Researcher: The target is a NIF system FeS cluster assembly NifU C-terminal domain-containing protein from Streptosporangiaceae: MDDQELAGRLSRVDALLDEVTDARGVEFVEALLDVYGEALSRVMTVASAAGEGLAERLAADGLVSHLLLLHGLHPLDARTRIEQALRVARKRLGGGSADVVSVEPDVVRLRLRPARGGCRSSAATLTAALEQAVRAAAPEIEAVEIEVEDPPAPPVVVPVESLRRITGRDRPGTPAS

The starting design is a 63-residue minibinder: SRRRRRNEVKFRLNQFILNVEFPLIMDALDELAELGDPGVEELRAAAIRLKQERQRAYREAAR

The predicted pose of the binder on its target:
């Protein structure tokens, strides 16, 4: 099954799920998920016992990764999953950067530093993309807070000639930071 | 409550579906960008907005 066929099947499941409105139908879906979740748990126990990063390699597949998250079985912690998602999303940031500030039970905080003068997307679009990446990587988190920082300002140079009193010393370099 | 639990099951499935779909779309757009398609960044912004709208709708339905 290629990605196009998978996307089509996911769309069909989504549409059918919207039609499941009765309690018995939802109970059937939950019961089926519970049985498949137990089977998946047993698979991951075997994979972890085998060692050599097998559990992590299984979780590297996009579909398998999200199935594991659905059941609470992903081998990586939330911070690690988020950091990996941000690394992938970096090529869409247009040269800017995004860093994890904190990961707490209810909230993830990020810092976005947009690219200087060359952003192809608005800050709002970049913020939305980052939020979606975090929510996908850590669906158990309720809130995502993103602090947008301006690019660092160029160093400020104070010319010796502008002082009221010139001492005749060499101009000091302006240190960064 | 049973209604809250039913809403949570559907919400988690909605999230699962959305989270598998979106990277597939982004990868396809990345490929188009590498080929030099001039409209890719507008499509990317639209895809992000659509995901946000679906996410919001799912959260609202889960209440």
């Amino acid at each position: 099954m290629d990605d196009q066929e998978l996307a089509g099947r996911l769309s069909r499941v989504d549409a059918l799920l919207d039609e499941v409105t009765d309690a018995r139908g939802v109970e059937f879906v939950e019961a089926l998920l519970d049985v498949y979740g137990e089977a998946l748990s047993r698979v991951m126990t075997v994979a972890s016992a085998a060692g050599e990063g097998l559990a992590e390699r299984l979780a590297a597949d996009g579909l398998v990764s999200h199935l594991l998250l659905l059941h609470g079985l992903h081998p990586l912690d939330a911070r690690t999953r988020i950091e990996q998602a941000l690394r992938v999303a970096r090529k869409r940031l247009g040269g800017g950067s995004a860093d994890v500030v904190s990961v707490e039970p209810d909230v993830v905080r990020l810092r976005l530093r947009p690219a200087r003068g060359g952003c192809r997307s608005s800050a709002a679009t970049l913020t939305a993309a980052l939020e979606q990446a975090v929510r996908a990587a850590a669906p158990e988190i309720e809130a995502v807070e993103i602090e947008v920082e301006d690019p660092p300002a160029p160093p400020v140079v104070v010319p010796v000639e502008s002082l009221r009193r010139i001492t005749g010393r060499d101009r000091p370099g302006t240190p960064a930071s | 409550s049973r209604r809250r639990r039913r809403n949570e099951v559907k919400f988690r499935l909605n999230q699962f579906i959305l989270n598998v779909e979106f990277p597939l779309i982004m990868d396809a757009l990345d490929e188009l960008a590498e080929l030099g398609d001039p409209g890719v960044e507008e499509l990317r912004a639209a895809a992000i907005r659509l995901k946000q709208e679906r996410q919001r709708a799912y959260r609202e339905a889960a209440r």

Where does it sit?

Modeller: Its first helix lies along a mostly helical target surface, with hydrophobic Leu10, Leu17, Val26, Leu63 and Leu70 beside His66, Asp14 and Glu30. Its second helix reaches the target's Arg92 and the stretch from Ala128 to Arg135. All structures and binding effects here come from computation, not measurement. Each variant mutates the binder and is compared with the parent, the best design so far.

Researcher: Which way does predicted affinity move with glutamate in place of Arg2?

Modeller: It stays about level. Neither side chain, at the start of the first helix, holds a steady contact with the target, which probably explains why the charge reversal is tolerated.

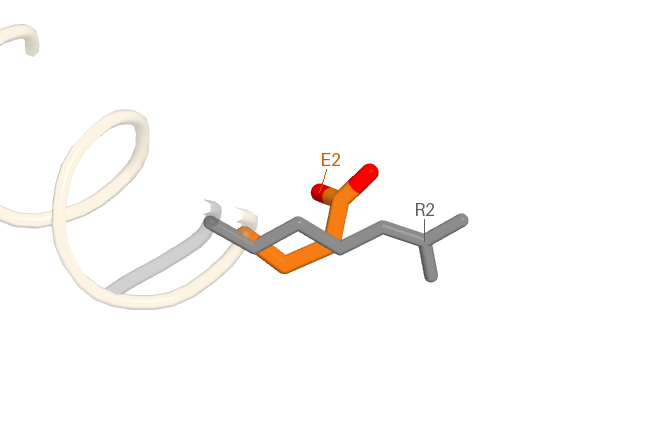
Glutamate in place of Arg2, with no target residue near enough to draw; close-ups show old side chains in gray, new ones in orange and target residues in blue. Here and below, any dashes link polar atoms that lie close in one sampled model; the text follows the consensus of the predictions, so the two can differ.

Researcher: Do tyrosine in place of Arg6 and leucine in place of Arg12 weaken the modelled interaction?

Modeller: Yes, greatly, and the variant has no reliable placement on the target. In the parent, Arg6 rests against the target's Ala23 and Val26, and Arg12 hydrogen-bonds to the backbone of its Leu70. Leucine cannot make that bond, and a rigid ring may fit poorly at position 6, but either mutation could be responsible.

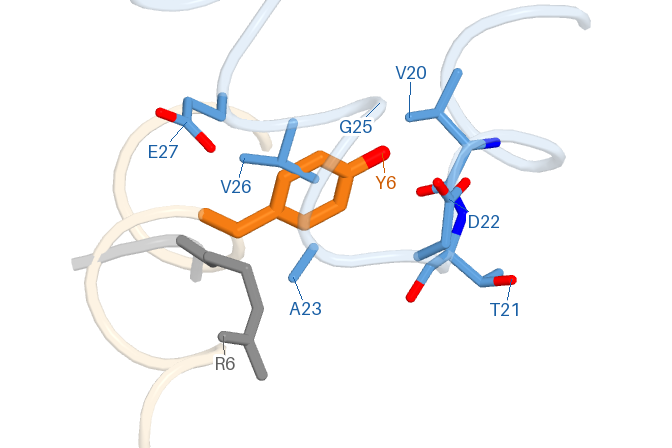
Tyrosine in place of Arg6, overlaid on the parent's pose near the target's Ala23 and Val26.

Researcher: Is the variant with leucine in place of Asn14 a worse predicted binder than the parent?

Modeller: Yes, far worse, with no dependable binding position. The binder's Asn14 hydrogen-bonds to the target's Asp14. Leucine has a similar size but no polar groups, so it is probably a poor neighbour for that carboxylate.

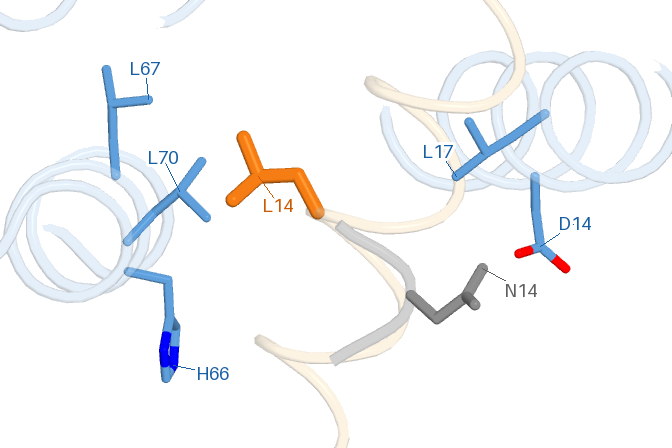
Leucine in place of Asn14, overlaid on the parent's pose with the target's Asp14 and Leu17.

Researcher: Is predicted binding enhanced by glutamate in place of Asp27 and phenylalanine in place of Ile48?

Modeller: No, it is diminished. Asp27 forms a salt bridge with the target's Arg92, whereas the longer glutamate ends up near its like-charged Asp3. On the second helix, Ile48 lies against the target's Ala128 and Ala129, while the ring meets Ala129 and Gln132. Charge repulsion and extra bulk are both plausible causes.

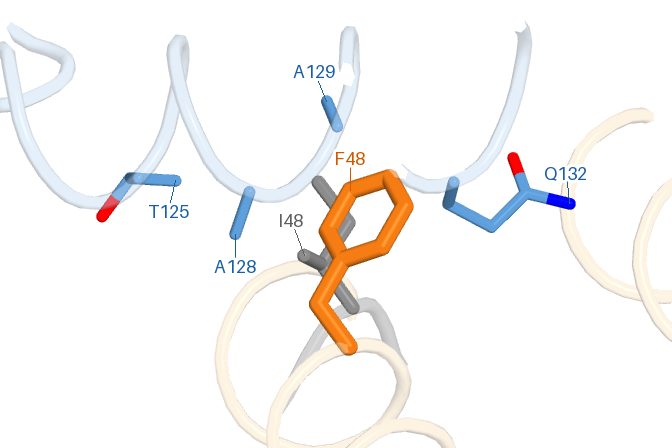
Phenylalanine in place of Ile48, with the target's Ala128, Ala129 and Gln132.

Researcher: Would leucine in place of Arg5 and lysine in place of Tyr58 improve on the parent?

Modeller: No, a large setback is predicted, and the binder's placement becomes uncertain. The parent's Arg5 makes a salt bridge with the target's Glu30, and Tyr58 hydrogen-bonds to its Asp14. Leucine cannot pair with an acid, and lysine may not reproduce tyrosine's geometry, though I cannot separate their effects.

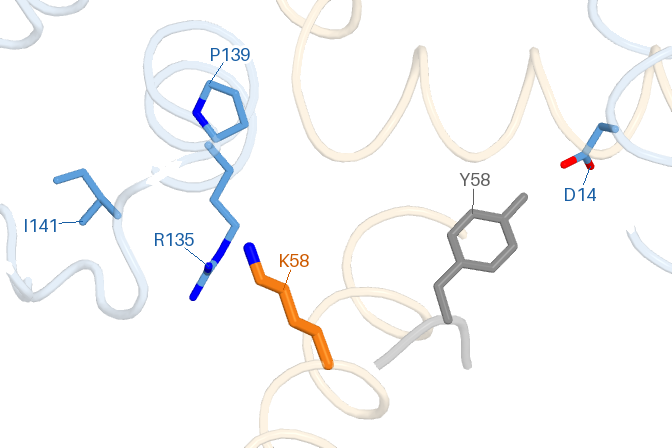
Lysine in place of Tyr58, overlaid on the parent's pose with the target's Asp14 and Arg135.

Researcher: Where does predicted affinity go with methionine in place of Pro23?

Modeller: Sharply upward, so this variant becomes the parent. Pro23 has no steady target contact, while methionine reaches the target's Gly62, whose lack of a side chain leaves room for a neighbour. Removing proline may also steady the first helix by restoring a backbone NH. The gain comes despite lost hydrogen bonds from the binder's Asn19 and Glu21 to the target's His66 and Ser11, respectively.

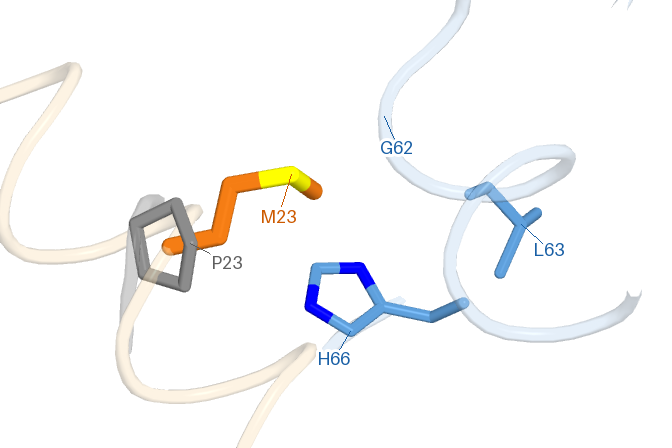
Methionine in place of Pro23, with the target's Gly62, Leu63 and His66.

Researcher: Do aspartate in place of Glu21 and glutamine in place of Leu24 weaken the modelled interaction?

Modeller: No, it is essentially unaffected, and the parent stays. The shorter aspartate only grazes the target's Leu10, which Glu21 leans on. Glutamine trades Leu24's packing against the target's Asp3, Leu6 and Ala7 for a hydrogen bond to the Asp3 backbone. This end of the site seems to accept either chemistry.

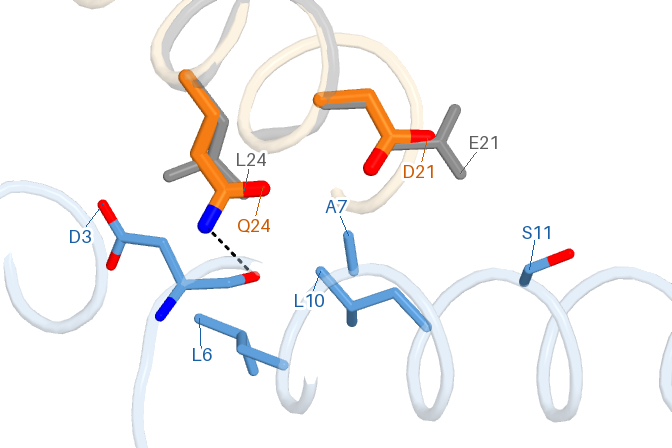
Glutamine in place of Leu24 and aspartate in place of Glu21, with the target's Asp3, Leu6, Ala7 and Leu10.

Researcher: Is the variant with glutamate in place of Ile17 and glutamine in place of Asn19 predicted to bind worse?

Modeller: Yes, much worse, and no trustworthy complex emerges. Ile17 nestles against the target's Leu10, Val13 and Asp14, so glutamate would put a charge among hydrophobic groups and beside another acid. That is a likely cause, but lengthening Asn19, which touches the target's His66 and Ala136, could also contribute.

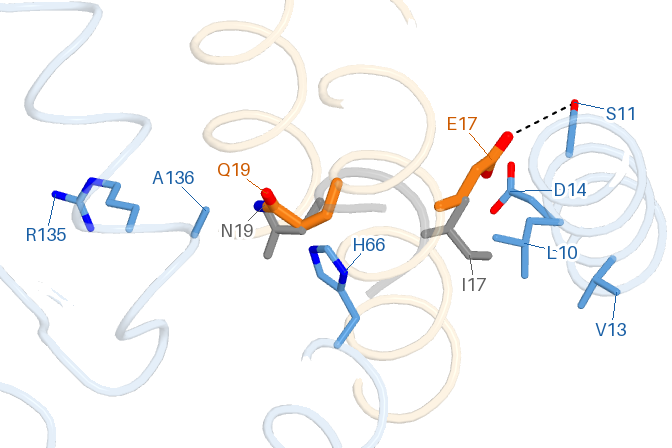
Glutamate in place of Ile17 and glutamine in place of Asn19, with the target's Leu10, Val13, Asp14, His66 and Ala136.

Researcher: Do isoleucine in place of Arg12 and tyrosine in place of Asn19 enhance computed binding?

Modeller: No, it falls steeply. Isoleucine touches the target's Leu70 but gives up arginine's backbone hydrogen bond. Tyrosine keeps Asn19's neighbours and adds the target's Arg135 and Pro139, while the binder's Lys51 loses its bond to the target's Gln132 backbone. The added packing apparently cannot make up for the lost polar contacts.

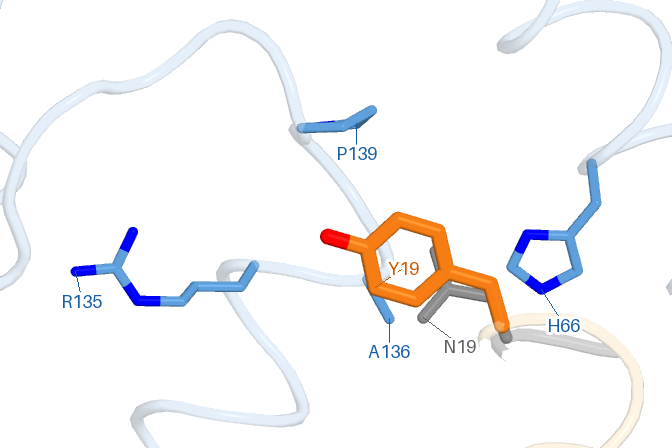
Tyrosine in place of Asn19, with the target's His66, Arg135, Ala136 and Pro139.

Researcher: Would isoleucine in place of Arg6 and threonine in place of Ile25 give us a better hit?

Modeller: Yes, an improvement is predicted, and both join Met23 in the new parent. Here Arg6 touches only the target's Val26, whereas isoleucine covers Ala23 too, plausibly suiting that small hydrophobic patch. The binder's Arg2 also gains contact with Ala23. Position 25 has no steady target contact before or after, but I cannot exclude an indirect contribution.

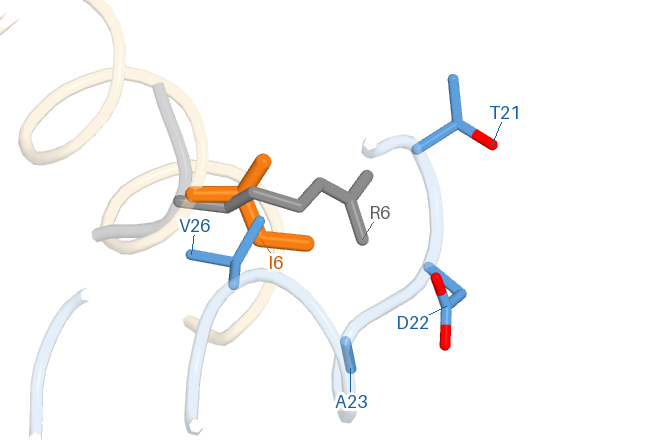
Isoleucine in place of Arg6, with the target's Ala23 and Val26.

Researcher: How does predicted affinity move with aspartate in place of Glu41 and arginine in place of Gln52?

Modeller: It hardly moves. Both are on the second helix. Glu41 has no steady partner in this parent, and aspartate merely brushes the target's Arg120. Arginine lies against the target's Ala128 and Gln132, just as glutamine does, so little is gained or lost.

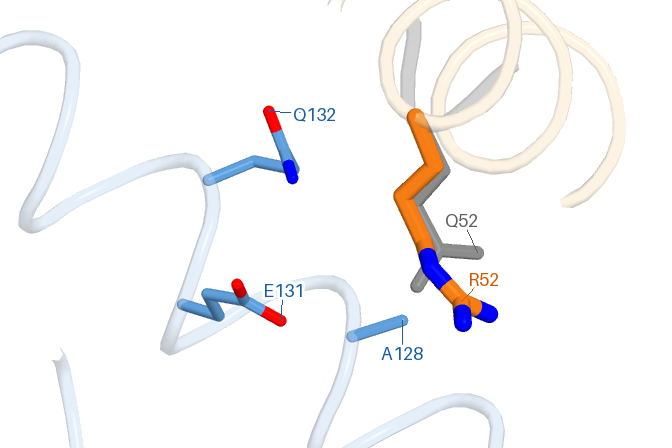
Arginine in place of Gln52, with the target's Ala128, Glu131 and Gln132.

Researcher: On this parent, does leucine in place of Asn14 weaken the modelled interaction?

Modeller: Yes, though less severely than on the starting design. Both side chains now only skim the target's Asp14 and Leu17, so direct contacts explain little. Elsewhere, the binder's Glu21 comes near the like-charged Asp14, and Lys51 loses its bond to the target's Gln132 backbone. Leucine may be unsettling its polar surroundings.

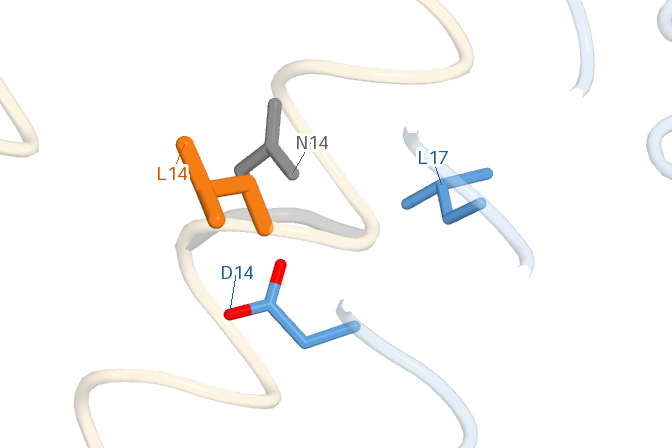
Leucine in place of Asn14, with the target's Asp14 and Leu17.

Researcher: Is the variant with glutamine in place of Glu21 and arginine in place of Asp27 a worse predicted binder?

Modeller: No, they are comparable. Glutamine keeps the contact with the target's Leu10 and adds a hydrogen bond to its Ser11. Asp27 is only just in reach of the target's Arg92, while arginine forms a salt bridge with its Asp3. The contacts do not explain why these additions bring no gain.

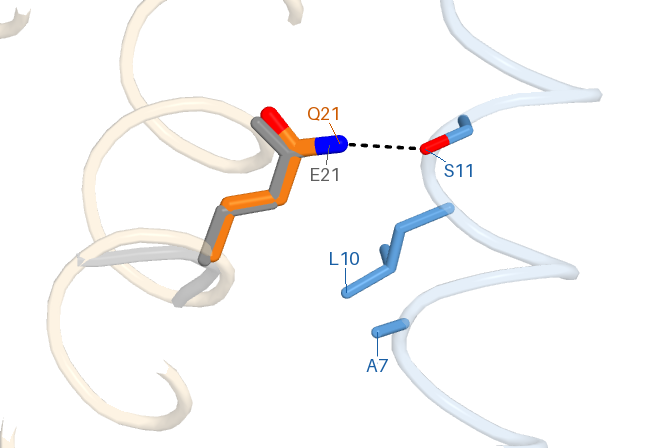
Glutamine in place of Glu21, with the target's Ala7, Leu10 and Ser11.

Researcher: Is predicted binding enhanced by arginine in place of Gln52 alone?

Modeller: No, it is essentially unaltered. Either residue rests against the target's Ala128 and Gln132, and arginine forms no salt bridge with the nearby Glu131. A long polar side chain seems sufficient, charged or not.

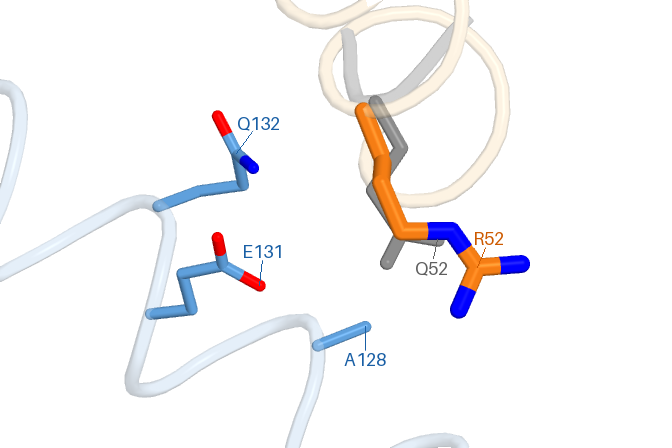
Arginine in place of Gln52 as a single mutation, with the target's Ala128, Glu131 and Gln132.

Researcher: Would swapping the parent for a variant with alanine in place of Glu42 improve our hit?

Modeller: No, it is a lateral change in the predictions. This second-helix position has no lasting target contact with either residue, so trimming it probably costs the interface nothing.

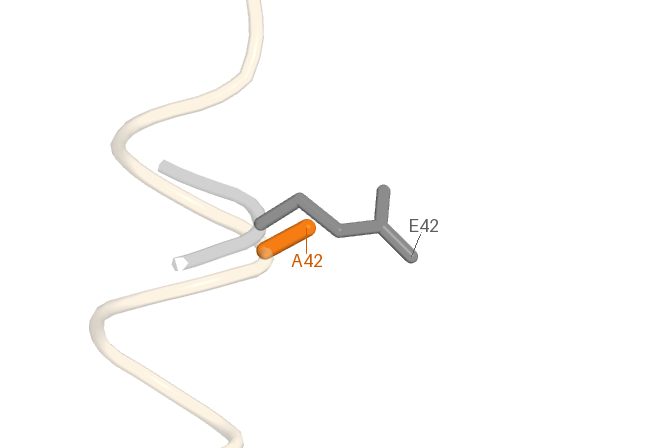
Alanine in place of Glu42, with no target residue close enough to draw.

Researcher: Which direction does predicted affinity take with glutamate in place of Ala45?

Modeller: Neither; it holds about steady. Glutamate reaches the target's Thr125, where alanine has no steady contact, but the binder's Asn19 loses touch with the target's His66. The changes may offset each other, or both may be minor.

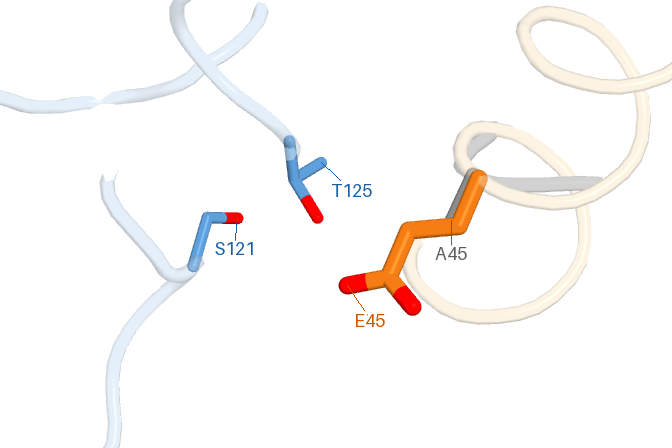
Glutamate in place of Ala45, with the target's Ser121 and Thr125.

Researcher: Do glutamate in place of Arg12 and alanine in place of Met26 weaken the modelled interaction?

Modeller: Yes, severely, and the binder shifts. Glutamate hydrogen-bonds to the target's His66 and touches its Leu70, but cannot donate arginine's bond to that backbone. Alanine nearly loses Met26's contact with the target's Arg92, and the binder's Val9 leaves the target's Val26 and Glu30. Each Arg12 replacement accompanies a large predicted loss, suggesting that its bond matters, though always alongside another mutation.

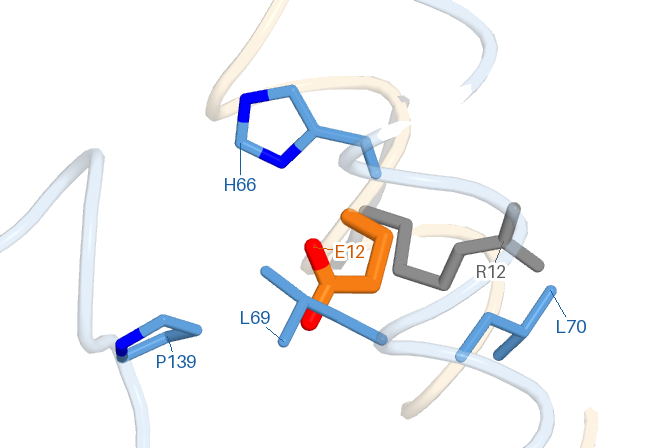
Glutamate in place of Arg12, with the parent overlaid on the new pose near the target's His66 and Leu70.

Researcher: Is the variant with leucine in place of Asn19 predicted to bind worse than the parent?

Modeller: Yes, worse. Leucine keeps the contacts with the target's His66 and Ala136 and adds Pro139. However, the binder's Lys51 loses its bond to the target's Gln132 backbone, as in the variant carrying Tyr19, and Gln55 parts from the target's Arg135. Extra bulk here may disturb the second helix's fit.

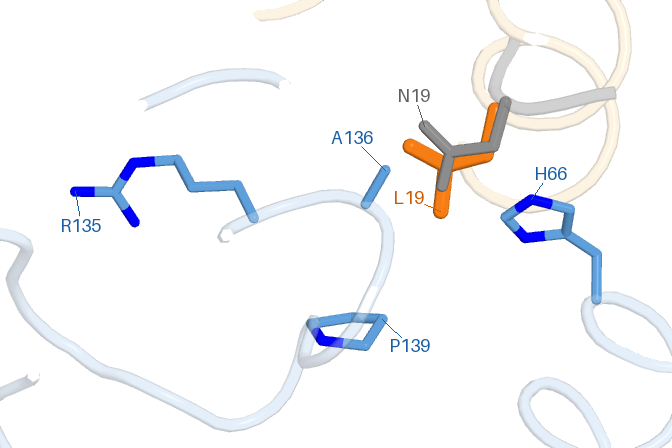
Leucine in place of Asn19, with the target's His66, Arg135, Ala136 and Pro139.

Researcher: Which design is best overall?

Modeller: The one carrying Ile6, Met23 and Thr25, which has a confidently modelled interface and far better predicted binding than the start: SRRRRINEVKFRLNQFILNVEFMLTMDALDELAELGDPGVEELRAAAIRLKQERQRAYREAAR

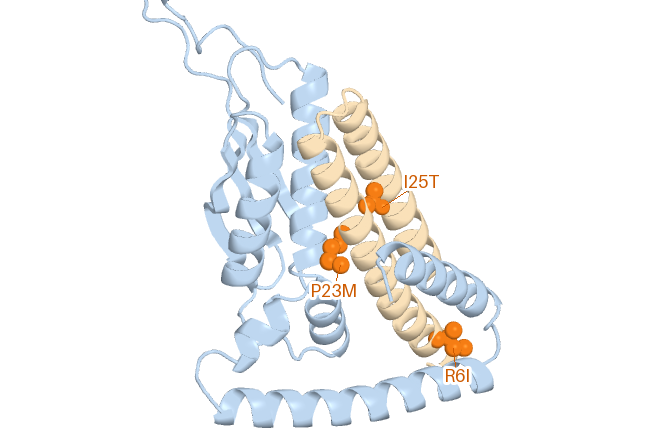
The final complex, with the target in pale blue, the binder in pale orange and the side chains that differ from the start as orange spheres.

Researcher: What does this target want from a binder?

Modeller: The predictions favor a first helix with a hydrophobic face: Ile6, Val9, Leu13, Phe16, Ile17 and Val20, covering the target's Val26, Leu17, Leu10 and the helix from Leu63 to Leu70. The clearest single gain is methionine replacing proline at position 23, against the target's Gly62.

Around that face, they favor small polar asparagines at binder positions 14 and 19, where leucine alone is detrimental. On less direct evidence, they favor keeping Arg5 for the target's Glu30, Arg12 for its Leu70 backbone, Lys51 for its Gln132 and Tyr58 for its Asp14. Binder positions 2, 21, 24, 41, 42, 45 and 52 tolerate the changes tried. The predictions argue against added bulk at 19 and, more tentatively, against a charge at 17 or aromatic rings at 6 and 48.